Substitutions in an antibody against a phosphohexomutase domain

A threonine in a helix, with prolines close by on either side, lay at the center of the site covered by this antibody Fv. The target was an alpha-D-phosphohexomutase C-terminal domain-containing protein from Verrucomicrobiales. All structures and binding outcomes here were computed, and none was measured.

Target sequence: MREFPQELVNLKVAAKPPLATLPGLQKLMKEADAAFGDAGRQLIRYSGTENKIRILVEHRDADTVDEWIGKFTEAVKEDIGVAV

Starting antibody: VH: EVQLQESGPSLVKPSQTLSLTCSVTGDSVTNEIWSWIRKFPGNKLEYMGYISLDGSTGYHPSLKSRISITRDTSKNQYYLQLNSVTTEDTATYYCASFNNYVWGAGTTVTVSS VL: DIVLTQSPATLSVTPGDSVSLSCRASQSVDGALHWYQQKSHESPRLLIKYSSQLASGIPSRFSGSGSGTDFTLSINSVETEDFGMYFCQQVEKLPFTFGGGTKLEIK

Backbone model:
């Protein structure tokens, strides 16, 4: 695992509705899985104890990690909002 | 602009299956989460369930054994099936977009012998 | 099921009054609470999503607040088009239950 860049972000969110009900995020997760193939992965989960969403992106290309962290962050903001 | 229109029978006999269609215009049925909601006599609203972008569904636990929500991408429609209806299923049925918050006009279904 | 209790059941007011509508949840729904308006013979219209986020096209006289179990919809200076039914809905956990509604009517 030491050869792939990764980034984990935690965003404070207004609520934790089921992820299946978040259309922008669902679309991007599917697009990321298709684009990454074997070169990377995404993992998105709510915190069990806090009003936060955890976004992990791992990819062999660090610029791709930064790009997709930005995309997922914007989708969360549009689907449910983030606390500033 | 997204518009939704419910269609189906206005009268269904007890023990039969209630089948409703929601016709979607202004967006693809694969681009959103789509809901069925009903309003009982006396103005009580009940969320019945949804179908998500990938076709997965989430249902009201009390309906789970007899509800099915499906879609047809070629017709840009999604559907409600509610099996084994009783008079307590008499309601106005709405289709709605979960995240655009657009509702159809509603269709009233009476379950009566 | 998470029960949402709305109060009062009816508010009778004169245009220009400011009002607050209450929605209380039987258990925490965090901020996953929406407010809808429904006028006679119309479909519901979203006013507030996620407790405090004003929906697109909704006048700024509407505002929402609260988190957890206690939520408030406020209308500053009620206008004649505001009369009708108001419902809260939680979207934290299935079933996504609705409150029983508050009727806002002209005095």
């Amino acid at each position: 695992m030491r050869e792939f860049p990764q980034e984990l972000v935690n965003l404070k969110v207004a609520a934790k509705p089921p992820l299946a009900t978040l259309p922008g995020l669902q679309k991007l997760m599917k697009e990321a899985d298709a684009a990454f193939g074997d070169a990377g992965r995404q993992l998105i989960r709510y915190s069990g104890t806090e009003n936060k969403i955890r976004i992990l992106v791992e990819h062999r290309d660090a610029d791709t990690v930064d790009e997709w962290i930005g995309k997922f962050t914007e989708a969360v903001k549009e689907d449910i909002g983030v606390a500033v | 602009e997204v518009q939704l229109q419910e269609s189906g029978p206005s009268l269904v006999k007890p023990s039969q299956t209630l089948s409703l269609t929601c016709s979607v215009t202004g967006d693809s049925v694969t681009n959103e989460i789509w809901s069925w909601i009903r309003k009982f006599p006396g103005n009580k609203l009940e969320y019945m369930g949804y179908i998500s972008l990938d076709g997965s569904t989430g249902y009201h636990p009390s309906l789970k054994s007899r509800i099915s929500i499906t879609r047809d991408t070629s017709k840009n429609q999604y559907y409600l099936q509610l099996n084994s209806v009783t008079t307590e299923d008499t309601a106005t049925y709405y289709c709605a977009s979960f995240n655009n918050y657009v509702w159809g006009a509603g269709t009233t279904v009476t379950v009566s012998s | 099921d998470i029960v949402l209790t709305q109060s009062p059941a009816t508010l009778s007011v004169t245009p220009g009054d400011s009002v607050s509508l209450s929605c209380r949840a039987s258990q925490s729904v965090d901020g996953a609470l929406h407010w809808y308006q429904q006028k006679s013979h119309e479909s519901p219209r979203l006013l507030i999503k996620y407790s405090s986020q004003l929906a697109s096209g909704i006048p700024s006289r509407f505002s929402g607040s609260g988190s957890g179990t206690d939520f408030t919809l406020s209308i500053n200076s009620v206008e004649t088009e505001d009369f009708g039914m108001y419902f809260c809905q939680q979207v934290e956990k299935l079933p996504f239950t609705f409150g029983g509604g508050t009727k806002l009517e002209i005095k």

Numbering runs sequentially along each chain. Antibody residues are labeled heavy or light, and all others belong to the target. In the starting design, the first baseline, the central Thr21 touched heavy Ile33, heavy Tyr50, heavy Phe98 and light Phe96. Light Tyr50 lay against Ala15, Pro17 and Ile80.

Heavy p.Ile33Val, in CDR-H1, scored about level with the baseline and was not kept. Valine, one carbon smaller, still touched Thr21 but no longer reached Pro23, at no evident cost in this setting.

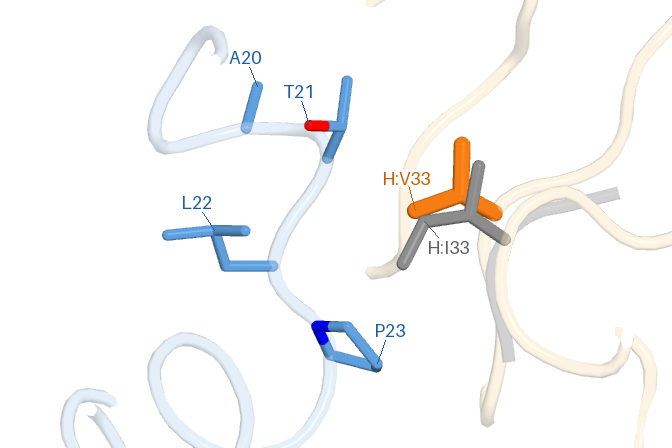
Heavy p.Ile33Val, with the old side chain in gray, the new one in orange and target residues Ala20 to Pro23 in blue. Dashes in these pictures mark polar contacts in a single prediction; the text follows the consensus of the predictions, so the two can differ.

Heavy p.Phe98Met, in CDR-H3, raised predicted affinity and became the baseline. Both side chains rested on Thr21, so a flexible chain may have fitted there more easily than a rigid ring. Nearby, heavy Leu53 traded Pro23 for Gln26, and heavy Asn99 lost its hydrogen bond to the Thr21 backbone.

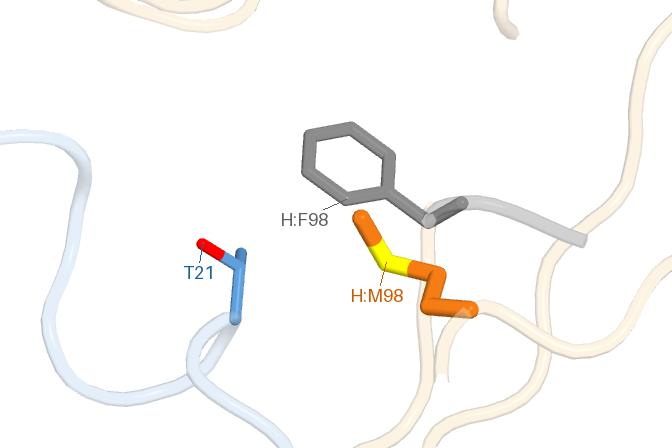
Heavy p.Phe98Met beside target Thr21.

Light p.Tyr50Ile/p.Gln53Thr/p.Phe96Val scored far below the baseline. In CDR-L2, isoleucine kept Asp79 and Ile80 but lost Pro17, and threonine gave up the glutamine's faint contacts. In CDR-L3, valine lost the ring's hold on Pro18 and Thr21. Removing aromatic surface was a plausible cause, though the substitutions' effects could not be separated.

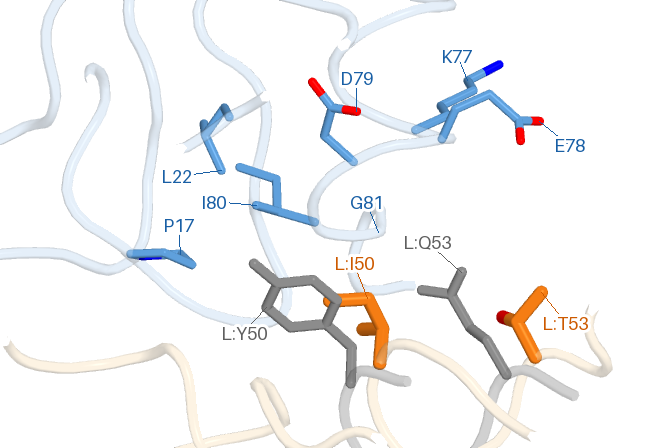
Light p.Tyr50Ile/p.Gln53Thr near target Pro17, Asp79 and Ile80.

Heavy p.Leu53Arg with light p.Gly31Arg/p.Ala32Gly was strongly disfavored by the calculation, which found no reliable binding arrangement. In the baseline, heavy Leu53 of CDR-H2 lay against Gln26 and Lys27, while light Gly31 of CDR-L1 shared a backbone hydrogen bond with Ala14. Added positive charge may have suited this lysine-bearing surface poorly.

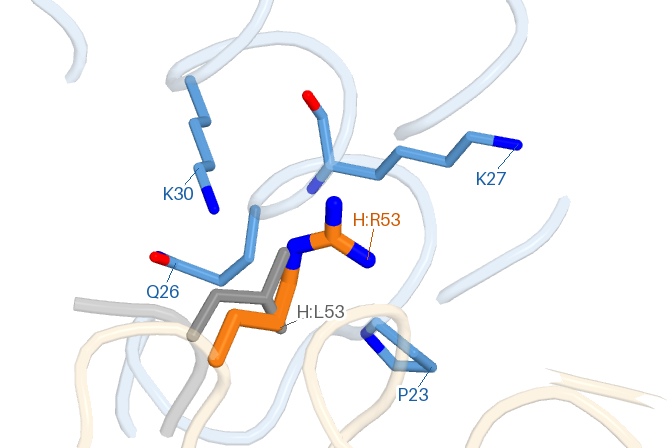
Heavy p.Leu53Arg with target Pro23, Gln26, Lys27 and Lys30.

With heavy p.Ile33Tyr, predicted affinity was much lower, and the antibody could not be placed with confidence. Isoleucine had nestled against Thr21, Leu22 and Pro23, where a phenol ring was probably too bulky.

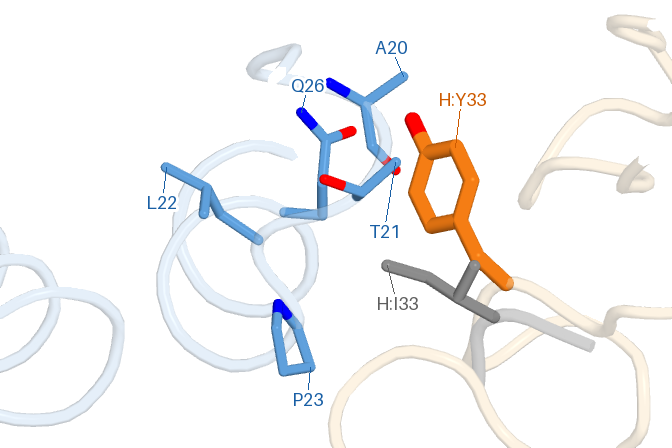
Heavy p.Ile33Tyr laid onto the earlier design's pose, near target Thr21, Leu22 and Pro23.

Heavy p.Leu53Tyr scored below the baseline. Tyrosine kept Gln26 and Lys27, reached Pro23 and Lys30, and hydrogen bonded to the Pro23 backbone. These gains did not explain the decline, a reminder that touching more of the target need not improve a design.

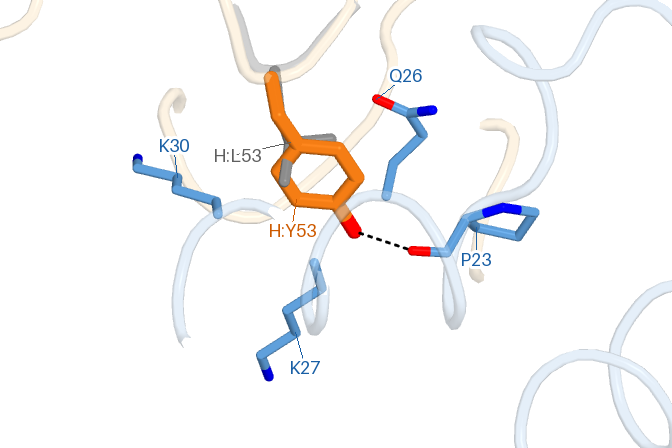
Heavy p.Leu53Tyr among target Pro23, Gln26, Lys27 and Lys30.

Heavy p.Ile33Leu with light p.Val91Ala/p.Glu92Asp gave much lower predicted affinity. Leucine touched the same residues as isoleucine. In CDR-L3, alanine lost a faint contact with Pro18, and the shorter aspartate lost glutamate's hydrogen bond to the Lys16 backbone. CDR-H2 also let go of Ala20. No single substitution could be blamed.

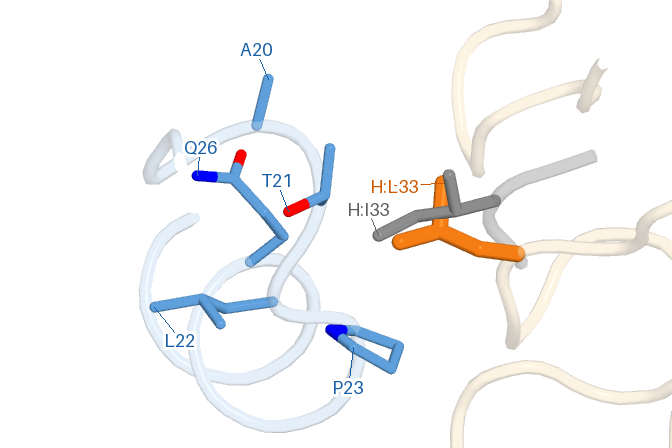
Heavy p.Ile33Leu beside target Thr21, Leu22 and Pro23.

Heavy p.Ser56Asp/p.Met98Ile with light p.Ser51Thr was favored by the calculation, and all three substitutions entered the baseline. Heavy Ile98 reached Pro23 as well as Thr21, plausibly because a branched hydrocarbon fits well against a proline ring and a threonine methyl group. Neither heavy Asp56 nor light Thr51 made lasting contact with the target.

Elsewhere, heavy Asp54 gained a salt bridge to Lys30, and light Tyr50 and light Gln53 gained hydrogen bonds to the backbones of Asp79 and Ile80, respectively. The CDR-H2 contacts with Ala20 disappeared here too, suggesting that they were dispensable. The credit belonged to the combination.

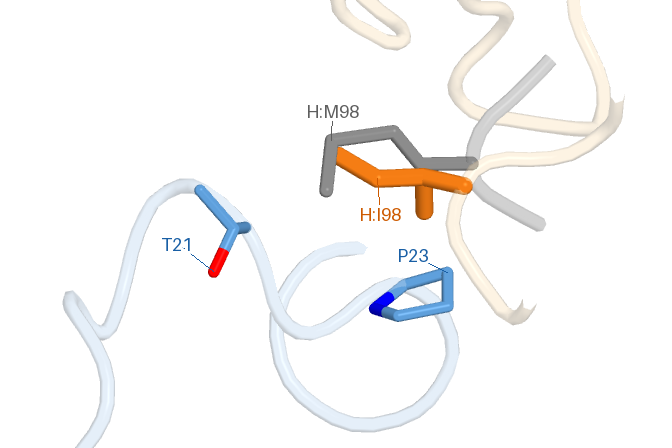
Heavy p.Met98Ile with target Thr21 and Pro23.

Light p.Phe96Leu lowered predicted affinity relative to this new baseline. The ring had covered Pro18 and Thr21, whereas leucine held neither. Like valine before it, leucine seemed to supply hydrophobicity without enough reach.

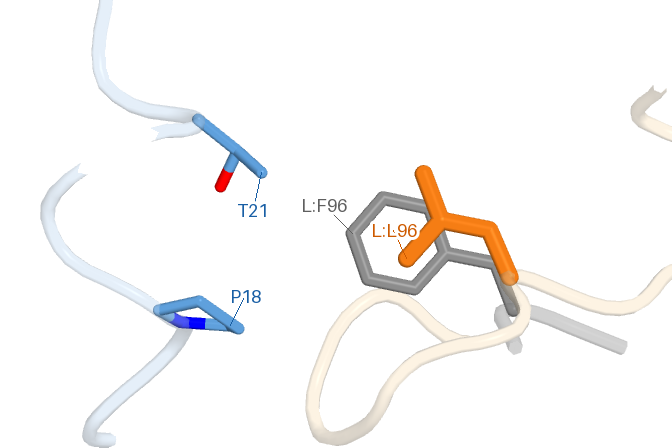
Light p.Phe96Leu near target Pro18 and Thr21.

Light p.Glu92Gln left predicted affinity essentially unchanged and was not carried forward. Glutamate had only grazed the loop from Ala15 to Pro18 in this baseline. The neutral amide formed a hydrogen bond to the Lys16 backbone, perhaps gaining little because such bonds replace ones made with water.

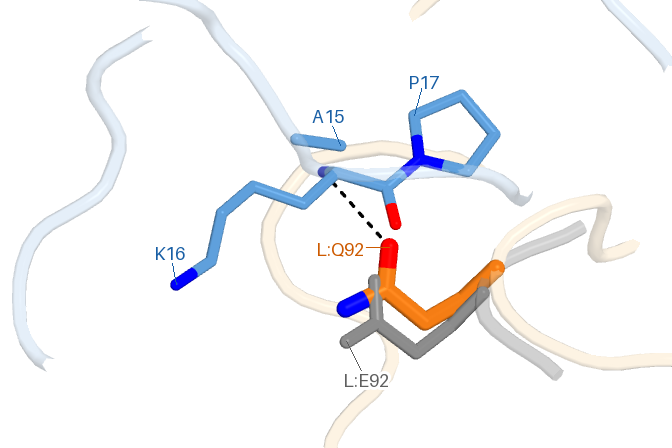
Light p.Glu92Gln beside target Ala15, Lys16 and Pro17.

The design carrying heavy p.Leu53Thr and light p.Gly31Phe/p.Tyr50Ile scored far below the baseline. Threonine only brushed the helix that leucine had leaned on, and the neighboring salt bridge to Lys30 vanished. Light Phe31 kept the backbone bond to Ala14 and added packing there. Light Ile50 retained only Ile80, losing Ala14, Ala15, Pro17 and the hydrogen bond to Asp79. The losses on both chains probably outweighed the gains, which included a salt bridge from light Lys49 to Glu78.

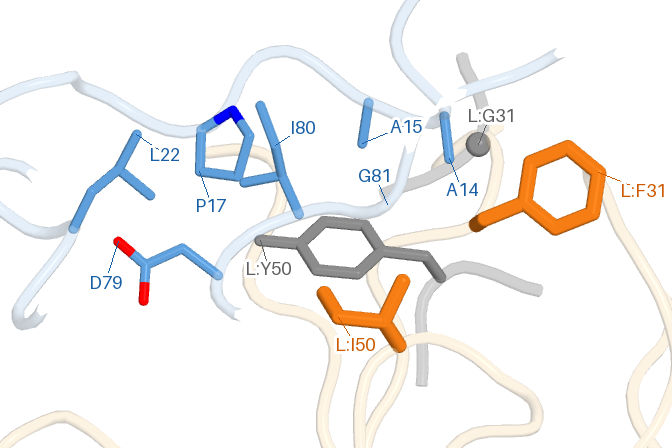
Light p.Gly31Phe/p.Tyr50Ile with target Ala14, Ala15, Pro17, Asp79 and Ile80.

Heavy p.Gly58Asn, in CDR-H2, scored above the baseline and replaced it. Neither residue consistently touched the target, and light Phe96 lost its contact with Pro18, so the contacts offered no explanation. Replacing a flexible glycine might have steadied the local backbone.

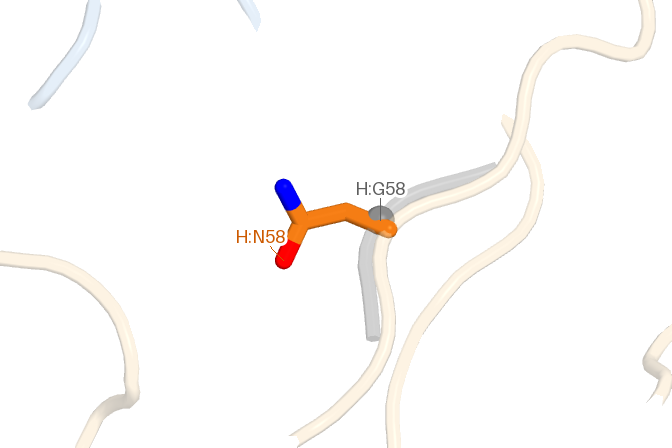
Heavy p.Gly58Asn, with no target residue close enough to be drawn.

For heavy p.Ile33Val with light p.Asp30Tyr/p.Glu92Lys, predicted affinity was far lower. Valine kept Thr21 and Pro23, but heavy Ile98 slipped off Pro23. Light Tyr30 exchanged the aspartate's contact with Ala15 for a hydrogen bond from its own backbone to Asn51, and light Gly31 lost its bond to Ala14. Light Lys92 skimmed Lys16 and Pro18, possibly bringing like charges together. Any of these changes could have contributed.

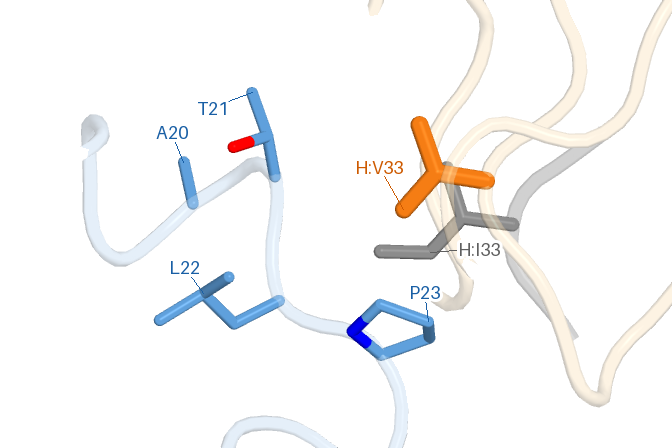
Heavy p.Ile33Val near target Ala20, Thr21, Leu22 and Pro23.

Heavy p.Asn31Ser/p.Tyr50His with light p.Tyr50Gly was heavily disfavored by the calculation and yielded no trustworthy complex. Heavy Asn31 had scarcely reached Lys27, and heavy Tyr50 had rested on Thr21. Light Tyr50 had bridged the loop around Ala15 to Asp79 and Ile80, which glycine has no side chain to do, although its share of the loss was not isolated.

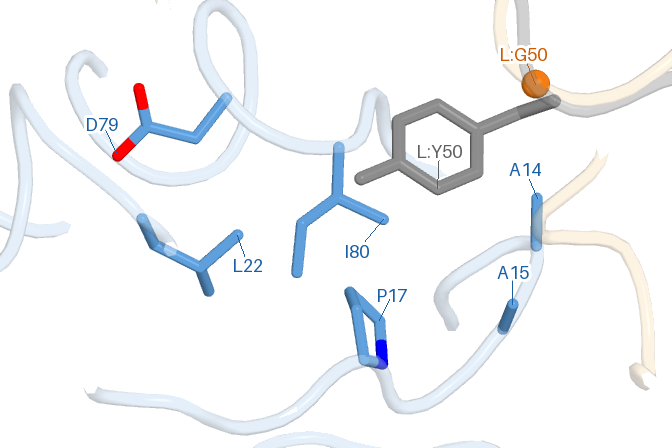
Light p.Tyr50Gly laid onto the earlier design's pose, near target Ala15, Pro17, Asp79 and Ile80.

Heavy p.Ile98Phe sharply lowered predicted affinity and left the binding geometry uncertain. The starting design had accommodated phenylalanine here, but in this baseline the ring apparently could not reproduce isoleucine's fit against Thr21 and Pro23. This agreed with the earlier preference for methionine over the ring.

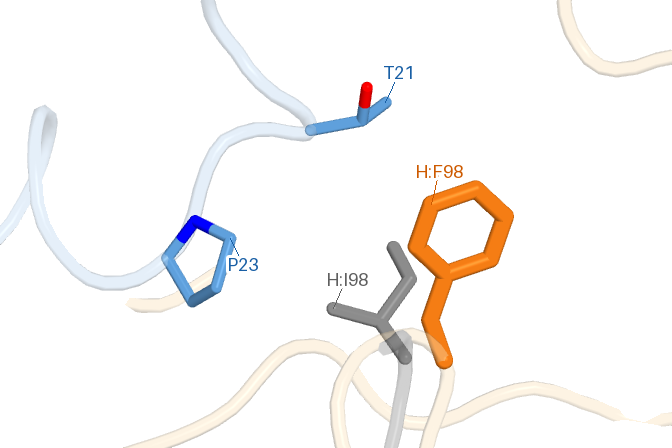
Heavy p.Ile98Phe beside target Thr21 and Pro23.

Heavy p.Ile33Val, tried alone on the current baseline, scored far below it. Valine kept Pro23 but lost Thr21, the reverse of its behavior in the starting design, where it had been neutral. The cost of trimming one carbon thus seemed to depend on the surrounding substitutions.

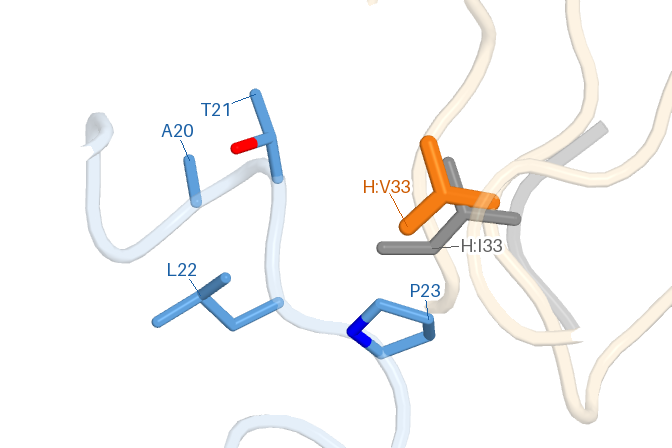
Heavy p.Ile33Val with target residues Ala20 to Pro23.

Light p.Val91Pro was disfavored by the calculation. Both residues only grazed Pro17 and Pro18, and light Glu92 gained a hydrogen bond to the Lys16 backbone, so the contacts did not account for the drop. Proline may have constrained CDR-L3 unfavorably.

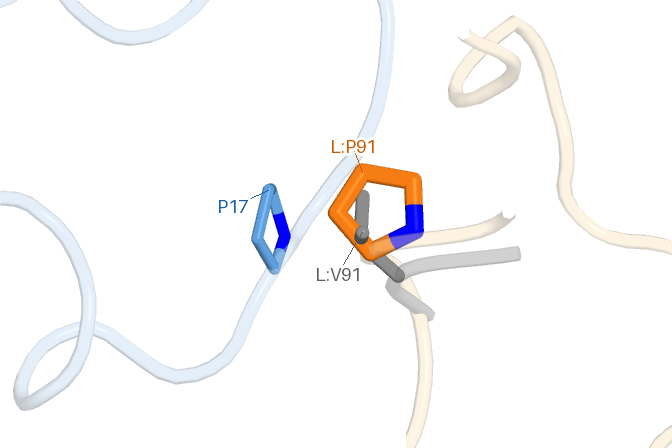
Light p.Val91Pro near target Pro17.

The best design overall carried heavy p.Ser56Asp/p.Gly58Asn/p.Phe98Ile and light p.Ser51Thr. It scored far above the starting antibody, and its interface was predicted with confidence.

Final antibody: VH: EVQLQESGPSLVKPSQTLSLTCSVTGDSVTNEIWSWIRKFPGNKLEYMGYISLDGDTNYHPSLKSRISITRDTSKNQYYLQLNSVTTEDTATYYCASINNYVWGAGTTVTVSS VL: DIVLTQSPATLSVTPGDSVSLSCRASQSVDGALHWYQQKSHESPRLLIKYTSQLASGIPSRFSGSGSGTDFTLSINSVETEDFGMYFCQQVEKLPFTFGGGTKLEIK

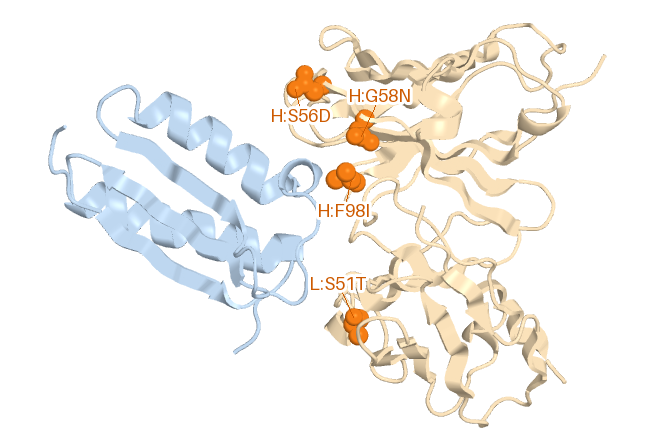
The whole final complex, with the target in pale blue, the antibody in pale orange and side chains that differ from the start as orange spheres.

For this target, the predictions favored aliphatic side chains against Thr21 and Pro23, with isoleucine at both heavy 33 and heavy 98. Aromatic rings served well beside them, where heavy Tyr50 and light Phe96 met Thr21, and at light Tyr50, which stretched from Ala14, Ala15 and Pro17 to Asp79 and Ile80. Leucine was the preferred residue at heavy 53, along Gln26 and Lys27. Polar contacts completed the modelled interface: heavy Asp54 paired with Lys30, while light Gly31, light Lys49 and light Gln53 bonded to the target backbone.

The predictions argued against rings at heavy 33, 53 and 98, against shortening heavy Ile33 in the improved antibody, and against a smaller side chain at light 96 or proline at light 91. Every design that replaced light Tyr50 or added a positive charge also scored far lower, though each carried other substitutions as well.